Student: A phenylalanine on one of the target's helices sits ringed by binder side chains. The target is an SCP2 domain-containing protein from a Thermoplasmata archaeon: MTVEEELALLVDRFNRRAETNPAVSDELSDLERTIRLRLTDEGTYAVDLRGGRLGGLRTSATGPADITITTDVATFHGLVRKDLGPMKAIFSQKLKIEGSLDDKLLFRRLL

The starting binder is an 80-residue minibinder: DEEIMKLFKIFKQLDNYEEKAKIIKKLLKALIKKTKDKELKKELKDLLEYFEENEKKFINKKSFANMEYLIEMAIKAEKQ

A model of the two together, with the target as the first chain:
């Protein structure tokens, strides 16, 4: 499965959770954010958070972003499969999150 | 809860890295006990195990900054 296919799966997974869990949707509904994913051994992707949903998945993202997540393909694969927990990945420095503190704390909702 | 917030304040104020590591273990154990979310509880248990198995490697400024962020994230997730 390609990175783009895995990222599309994560977007769908998030949007289904938001659809079935009003607390998530209510927290995020007024926010507009651009989230960049940098894979050090592949390339850069972006998605937009708008209206409590993720959308606008794109490749070769060069514009500004509010949250930048940096990792490699192997770590990303492990996160998608849930073979690796995000907290352990962050602590072991396999996953880096950049942004304002408030924006970085939104990361808990993305996975 | 009051215990977790007291421990977190102590962690942020301590300068001694070995003492910080002791507080981290207490914080993670307290969060694990309080957390009702099964997925978050599993994540915290895995993180604690990883920290304990590699403690000497993580007695440094960068690792403690990462742990501070993760503990804050876990505290906010508990209040949701």

Tutor: That is target F91, which faces the binder's third and fourth helices. No binder here has been made or tested; all structures and outcomes are computed. Each variant is compared with the reference, the best design so far.

Student: Should L70E with M73Q be avoided? In helix 4, L70 touches target M87, I90 and F91, and M73 touches R108.

Tutor: Yes, predicted binding drops sharply. E70 loses F91, and Q73 only grazes the target. Polar groups probably suit this greasy surface poorly.

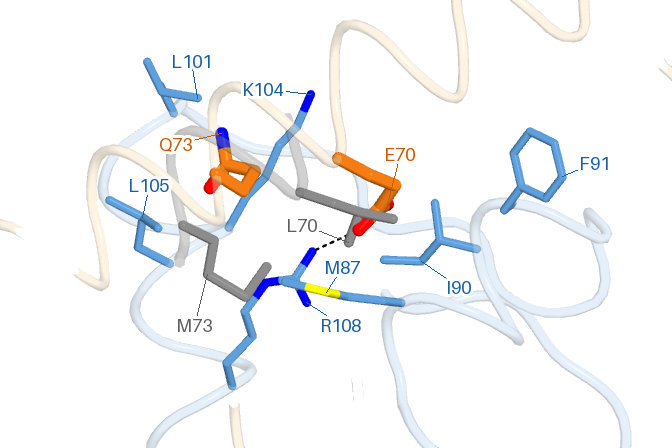
L70E and M73Q near target M87, I90, F91 and R108, with old side chains gray, new ones orange and target residues blue. Dashes in these pictures mark polar contacts in a single prediction; the text counts only contacts that most of the models share.

Student: Does K76R improve binding? K76 rests on target L105.

Tutor: No, predicted binding stays about the same. Arginine keeps that contact, with a similarly long, positive side chain.

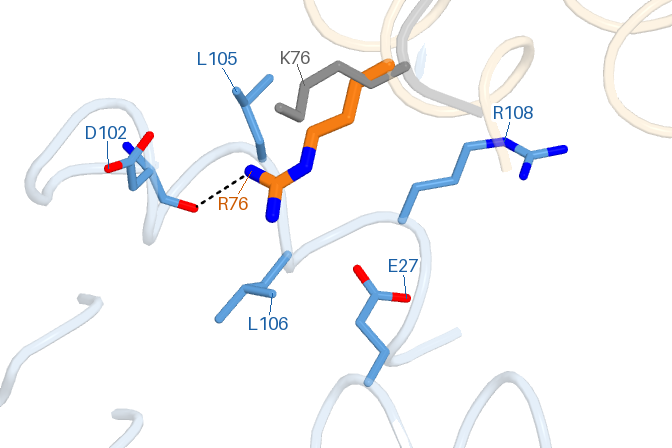
K76R near target D102, L105 and R108.

Student: Do E43W and S63F weaken binding? E43, in helix 3, touches target G85 and P86 and hydrogen-bonds to M87's backbone; S63 touches F91.

Tutor: Yes, the prediction is far weaker, with no reliable pose to show which edit is responsible.

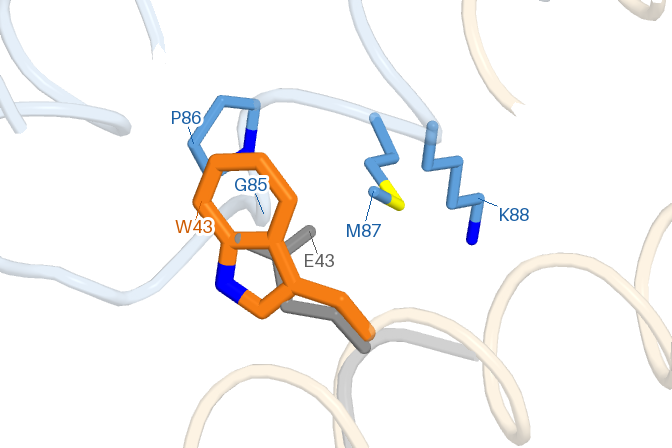
E43W laid onto the earlier pose, near target G85, P86 and M87.

Student: Should I avoid E43L with K62G? Besides that E43 bond, there is K62's hydrogen bond to target Q93.

Tutor: Yes, expected binding falls steeply, and the placement is uncertain. Neither new side chain can hydrogen-bond, which may matter.

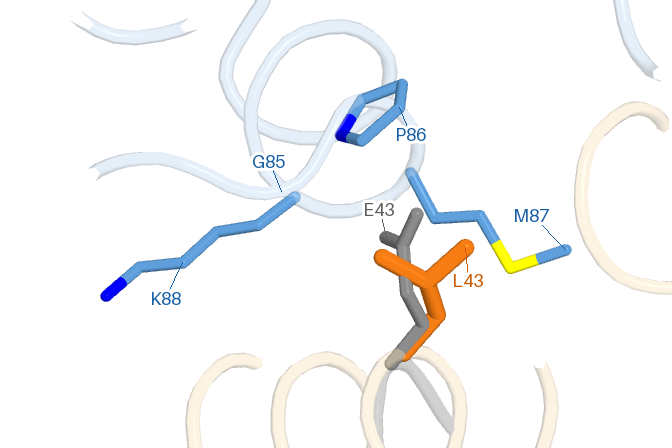
E43L laid onto the earlier pose, near target P86 and M87.

Student: Do F51L and L70F help? Both original residues touch target F91.

Tutor: No, modelled binding is far worse. The binder shifts, L51 has no lasting contact, and F70 keeps only M87. Losing the fit around F91 is a plausible cause.

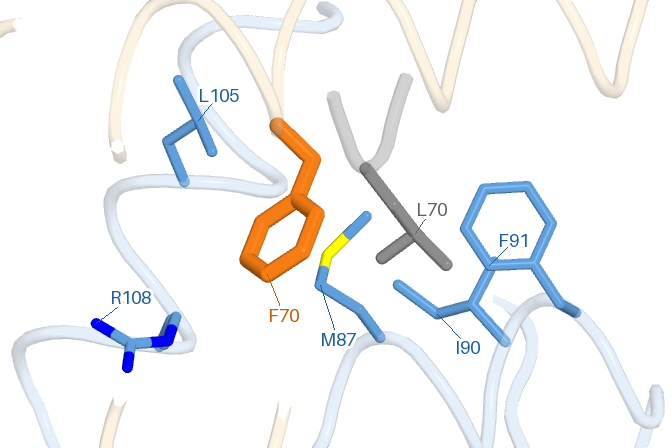
L70F near target M87, I90 and F91.

Student: Is it a weaker binder with F51I and L70F, replacing the same F91 contacts?

Tutor: Yes, predicted weaker, though less severely than with L51. Again the binder moves and both positions lose F91.

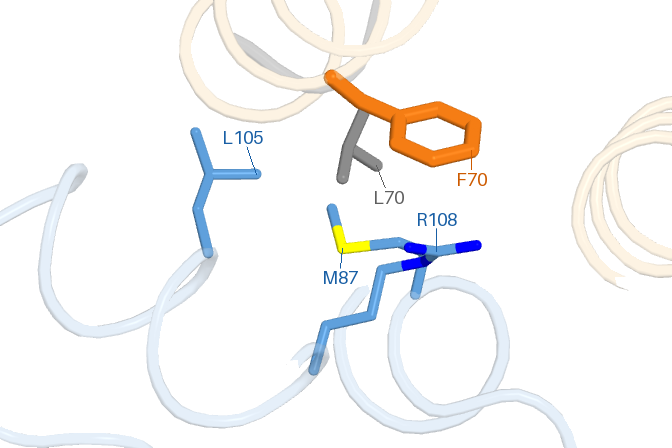
L70F near target M87 and R108, with the old binder laid onto the new pose.

Student: Should E39T with F58Y be avoided? In helix 3, E39 forms a salt bridge with target K82, and F58 touches F91.

Tutor: No, the pair boosts predicted binding and becomes the reference. T39 gives up the bridge, while Y58 keeps F91 and reaches S92. Tyrosine may suit that boundary between greasy and polar surface, but neither edit is isolated.

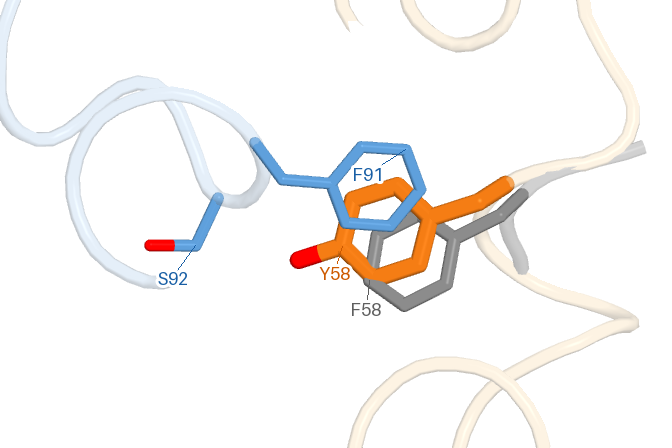
F58Y beside target F91 and S92.

Student: Does A77L improve binding? A77, late in helix 4, just brushes target R108.

Tutor: Yes, computed binding goes up, and the reference gains L77. It lies against L105 and R108, probably filling space alanine leaves empty. Binder E43 also gains a salt bridge to R108.

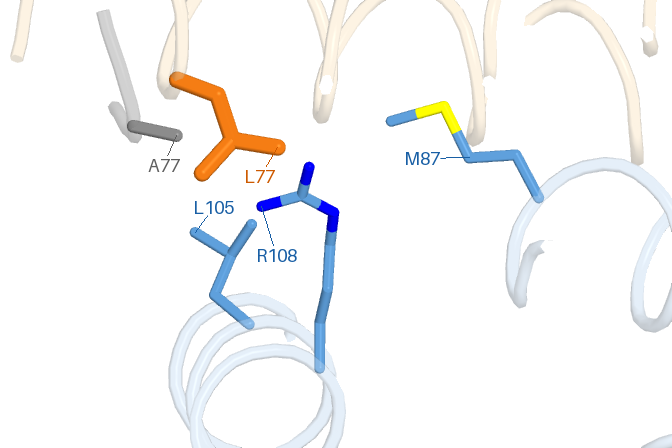
A77L near target M87, L105 and R108.

Student: Do E43L and K76W weaken it? E43 bonds to target M87's backbone and R108; K76 touches L105 and now pairs with D102.

Tutor: Yes, the prediction is much weaker. L43 touches P86 and M87, but W76 only skims R108. Both salt bridges disappear, apparently with too little packing in return.

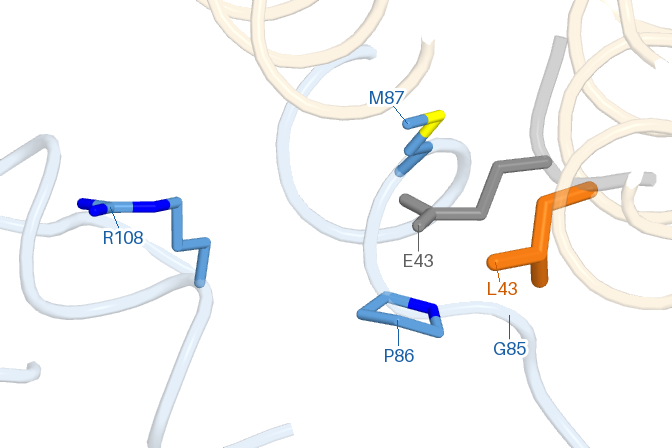
E43L near target P86, M87 and R108.

Student: Should I avoid E43W with Y69L? E43 has those same bonds, and Y69, in helix 4, hydrogen-bonds to target K104 and L101's backbone.

Tutor: No, expected binding rises, making this the reference. W43 spreads across P86, M87, F107 and R108, binder D37 takes over the R108 salt bridge, and L69 hardly makes contact. The broad ring may repay the lost bonds, though credit belongs to the pair. E43W's earlier failure may reflect S63F or the different background.

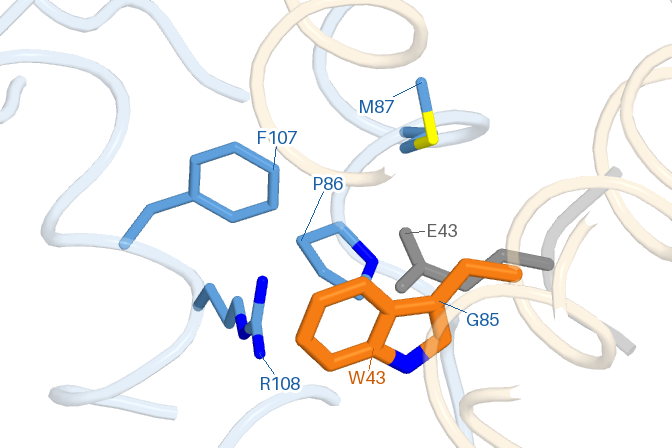
E43W near target P86, M87, F107 and R108.

Student: Do L70I and L77F help? L70 covers target M87, I90 and F91; L77 touches L105, F107 and R108.

Tutor: No, modelled binding is worse. I70 keeps its neighbours and F77 adds M87, so the contacts don't explain it.

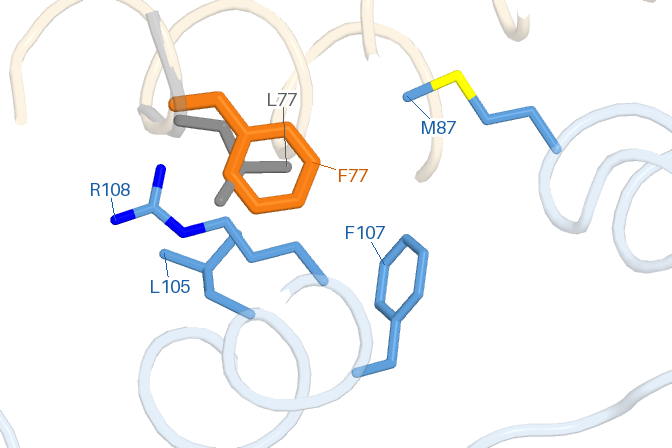
L77F near target M87, L105, F107 and R108.

Student: Do D37L and L70H weaken binding? D37 pairs with target R108 from a loop, and L70 sits on that same greasy patch.

Tutor: Yes, greatly, in the prediction, and no trustworthy pose emerges. Removing the charge or burying a polar ring could each hurt.

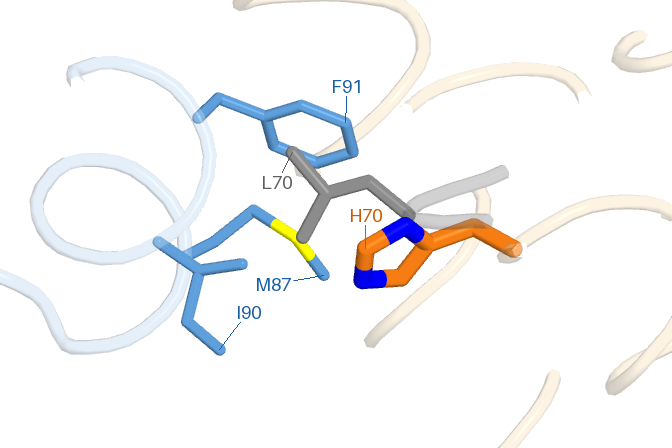
L70H near target M87, I90 and F91.

Student: Should L77F alone be avoided? Besides its packing, L77 hydrogen-bonds through its backbone to target R108.

Tutor: Yes, predicted binding drops, although F77 keeps all that and reaches M87. The rigid ring may fit less comfortably. This could also account for the loss alongside L70I.

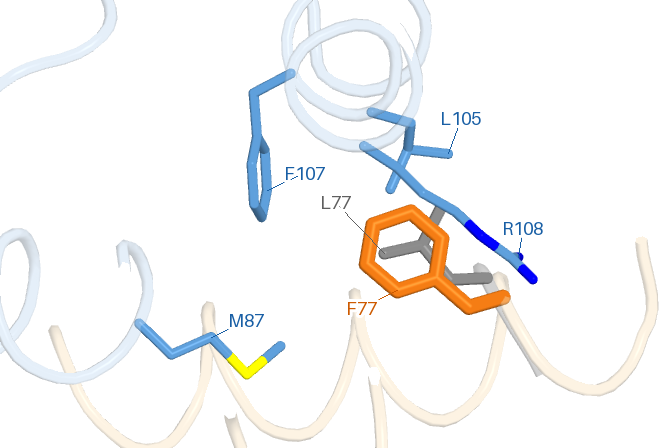
L77F among target M87, L105, F107 and R108.

Student: Does Y50K improve binding? Y50, in helix 3, lies against target K88, F91 and S92.

Tutor: No, computed binding is far worse. K50 keeps K88 and F91 but loses S92. It probably covers F91 less well than a ring, and it brings positive charge beside K88.

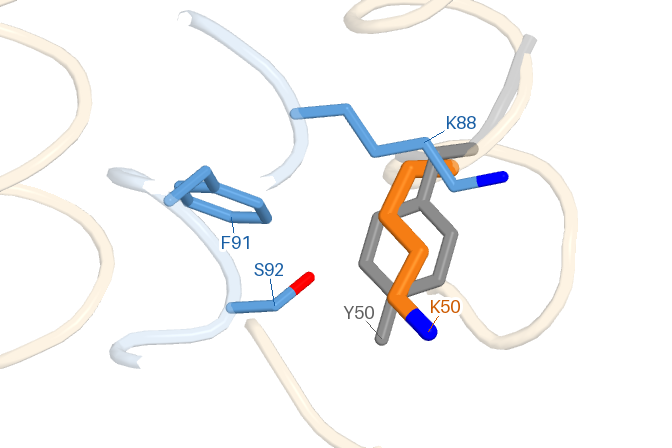
Y50K near target K88, F91 and S92.

Student: Do L44H and K76E make a weaker binder? L44 touches target M87; K76 touches L101 and L105.

Tutor: Yes, predicted weaker. H44 scarcely reaches M87, E76 pairs with R108, and the binder shifts, with W43 leaving M87 and F107. The new bridge replaces D37's and seemingly cannot offset the lost packing.

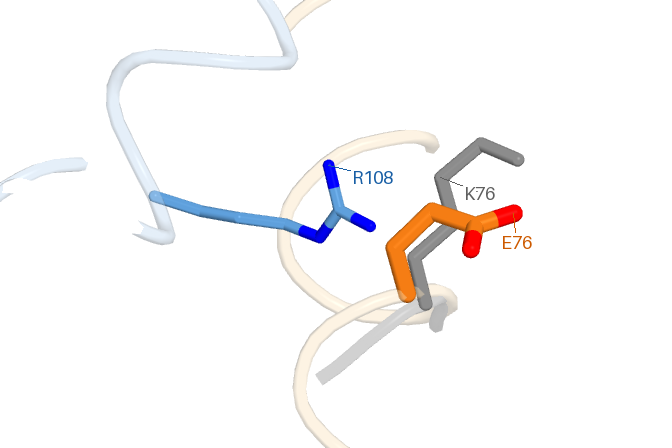
K76E near target R108, with the old binder laid onto the new pose.

Student: Should I avoid W43D with E72L? W43 spans target P86, M87, F107 and R108, and E72 touches L101.

Tutor: Yes, expected binding drops. D43 bonds to M87's backbone and R108 but misses F107, while L72 makes no lasting contact. The ring's coverage may be worth more than those bonds, though E72L could contribute.

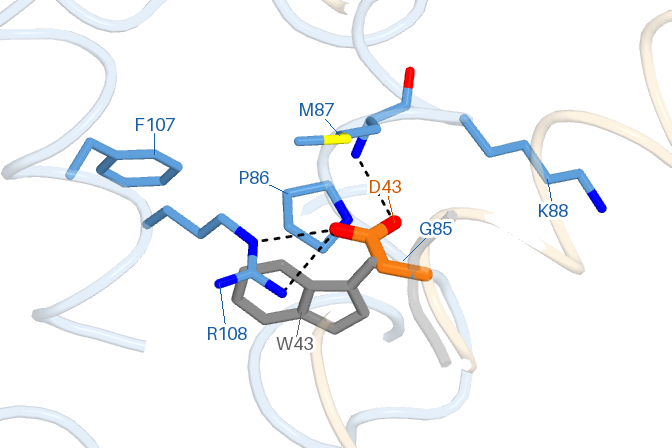
W43D near target M87, F107 and R108.

Student: Do M67Y and L69I help? In helix 4, M67 touches target F91, and L69 grazes L101 and K104.

Tutor: No, modelled binding is far worse, with no dependable pose. Tyrosine might crowd F91, or isoleucine might strain the helix.

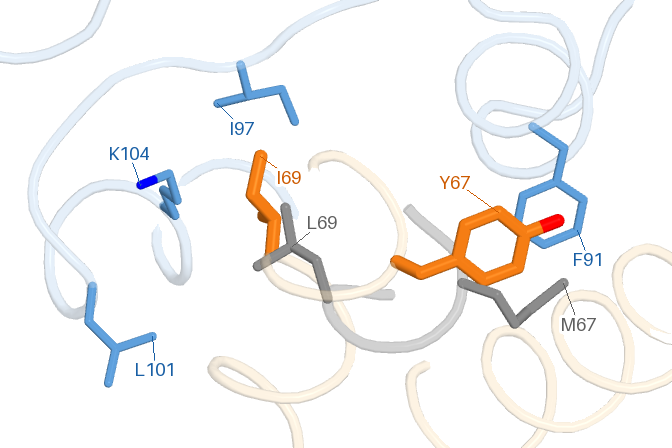
M67Y and L69I near target F91, L101 and K104.

Student: Which design is best overall?

Tutor: The one carrying E39T, E43W, F58Y, Y69L and A77L. It is predicted to bind far better than the start, with a confidently modelled interface: DEEIMKLFKIFKQLDNYEEKAKIIKKLLKALIKKTKDKTLKKWLKDLLEYFEENEKKYINKKSFANMELLIEMAIKLEKQ

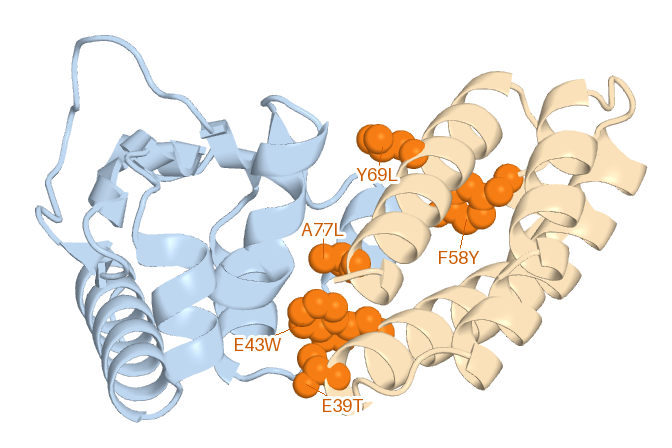
The final complex, with the target pale blue, the binder pale orange and side chains that differ from the start as orange spheres.

Student: What does this target want from a binder?

Tutor: The predictions favor a fitted, mostly nonpolar cover over target M87, I90 and F91. Binder Y50, F51 and Y58 supply rings, L44, L47, M67 and L70 supply aliphatic packing, and S63 stays small. Toward target L105, F107 and R108, they favor leucine at 77 over alanine or phenylalanine, with M73 alongside. Tryptophan at 43 appears useful together with L69. At the rim, D37 pairs with target R108, K62 hydrogen-bonds to Q93, and 76 accepts lysine or arginine.

They argue against lysine at 50 and, less firmly because those edits come in pairs, against replacing L70, removing the ring at 51 or enlarging 63 and 67. Extra contacts alone do not guarantee better predicted binding.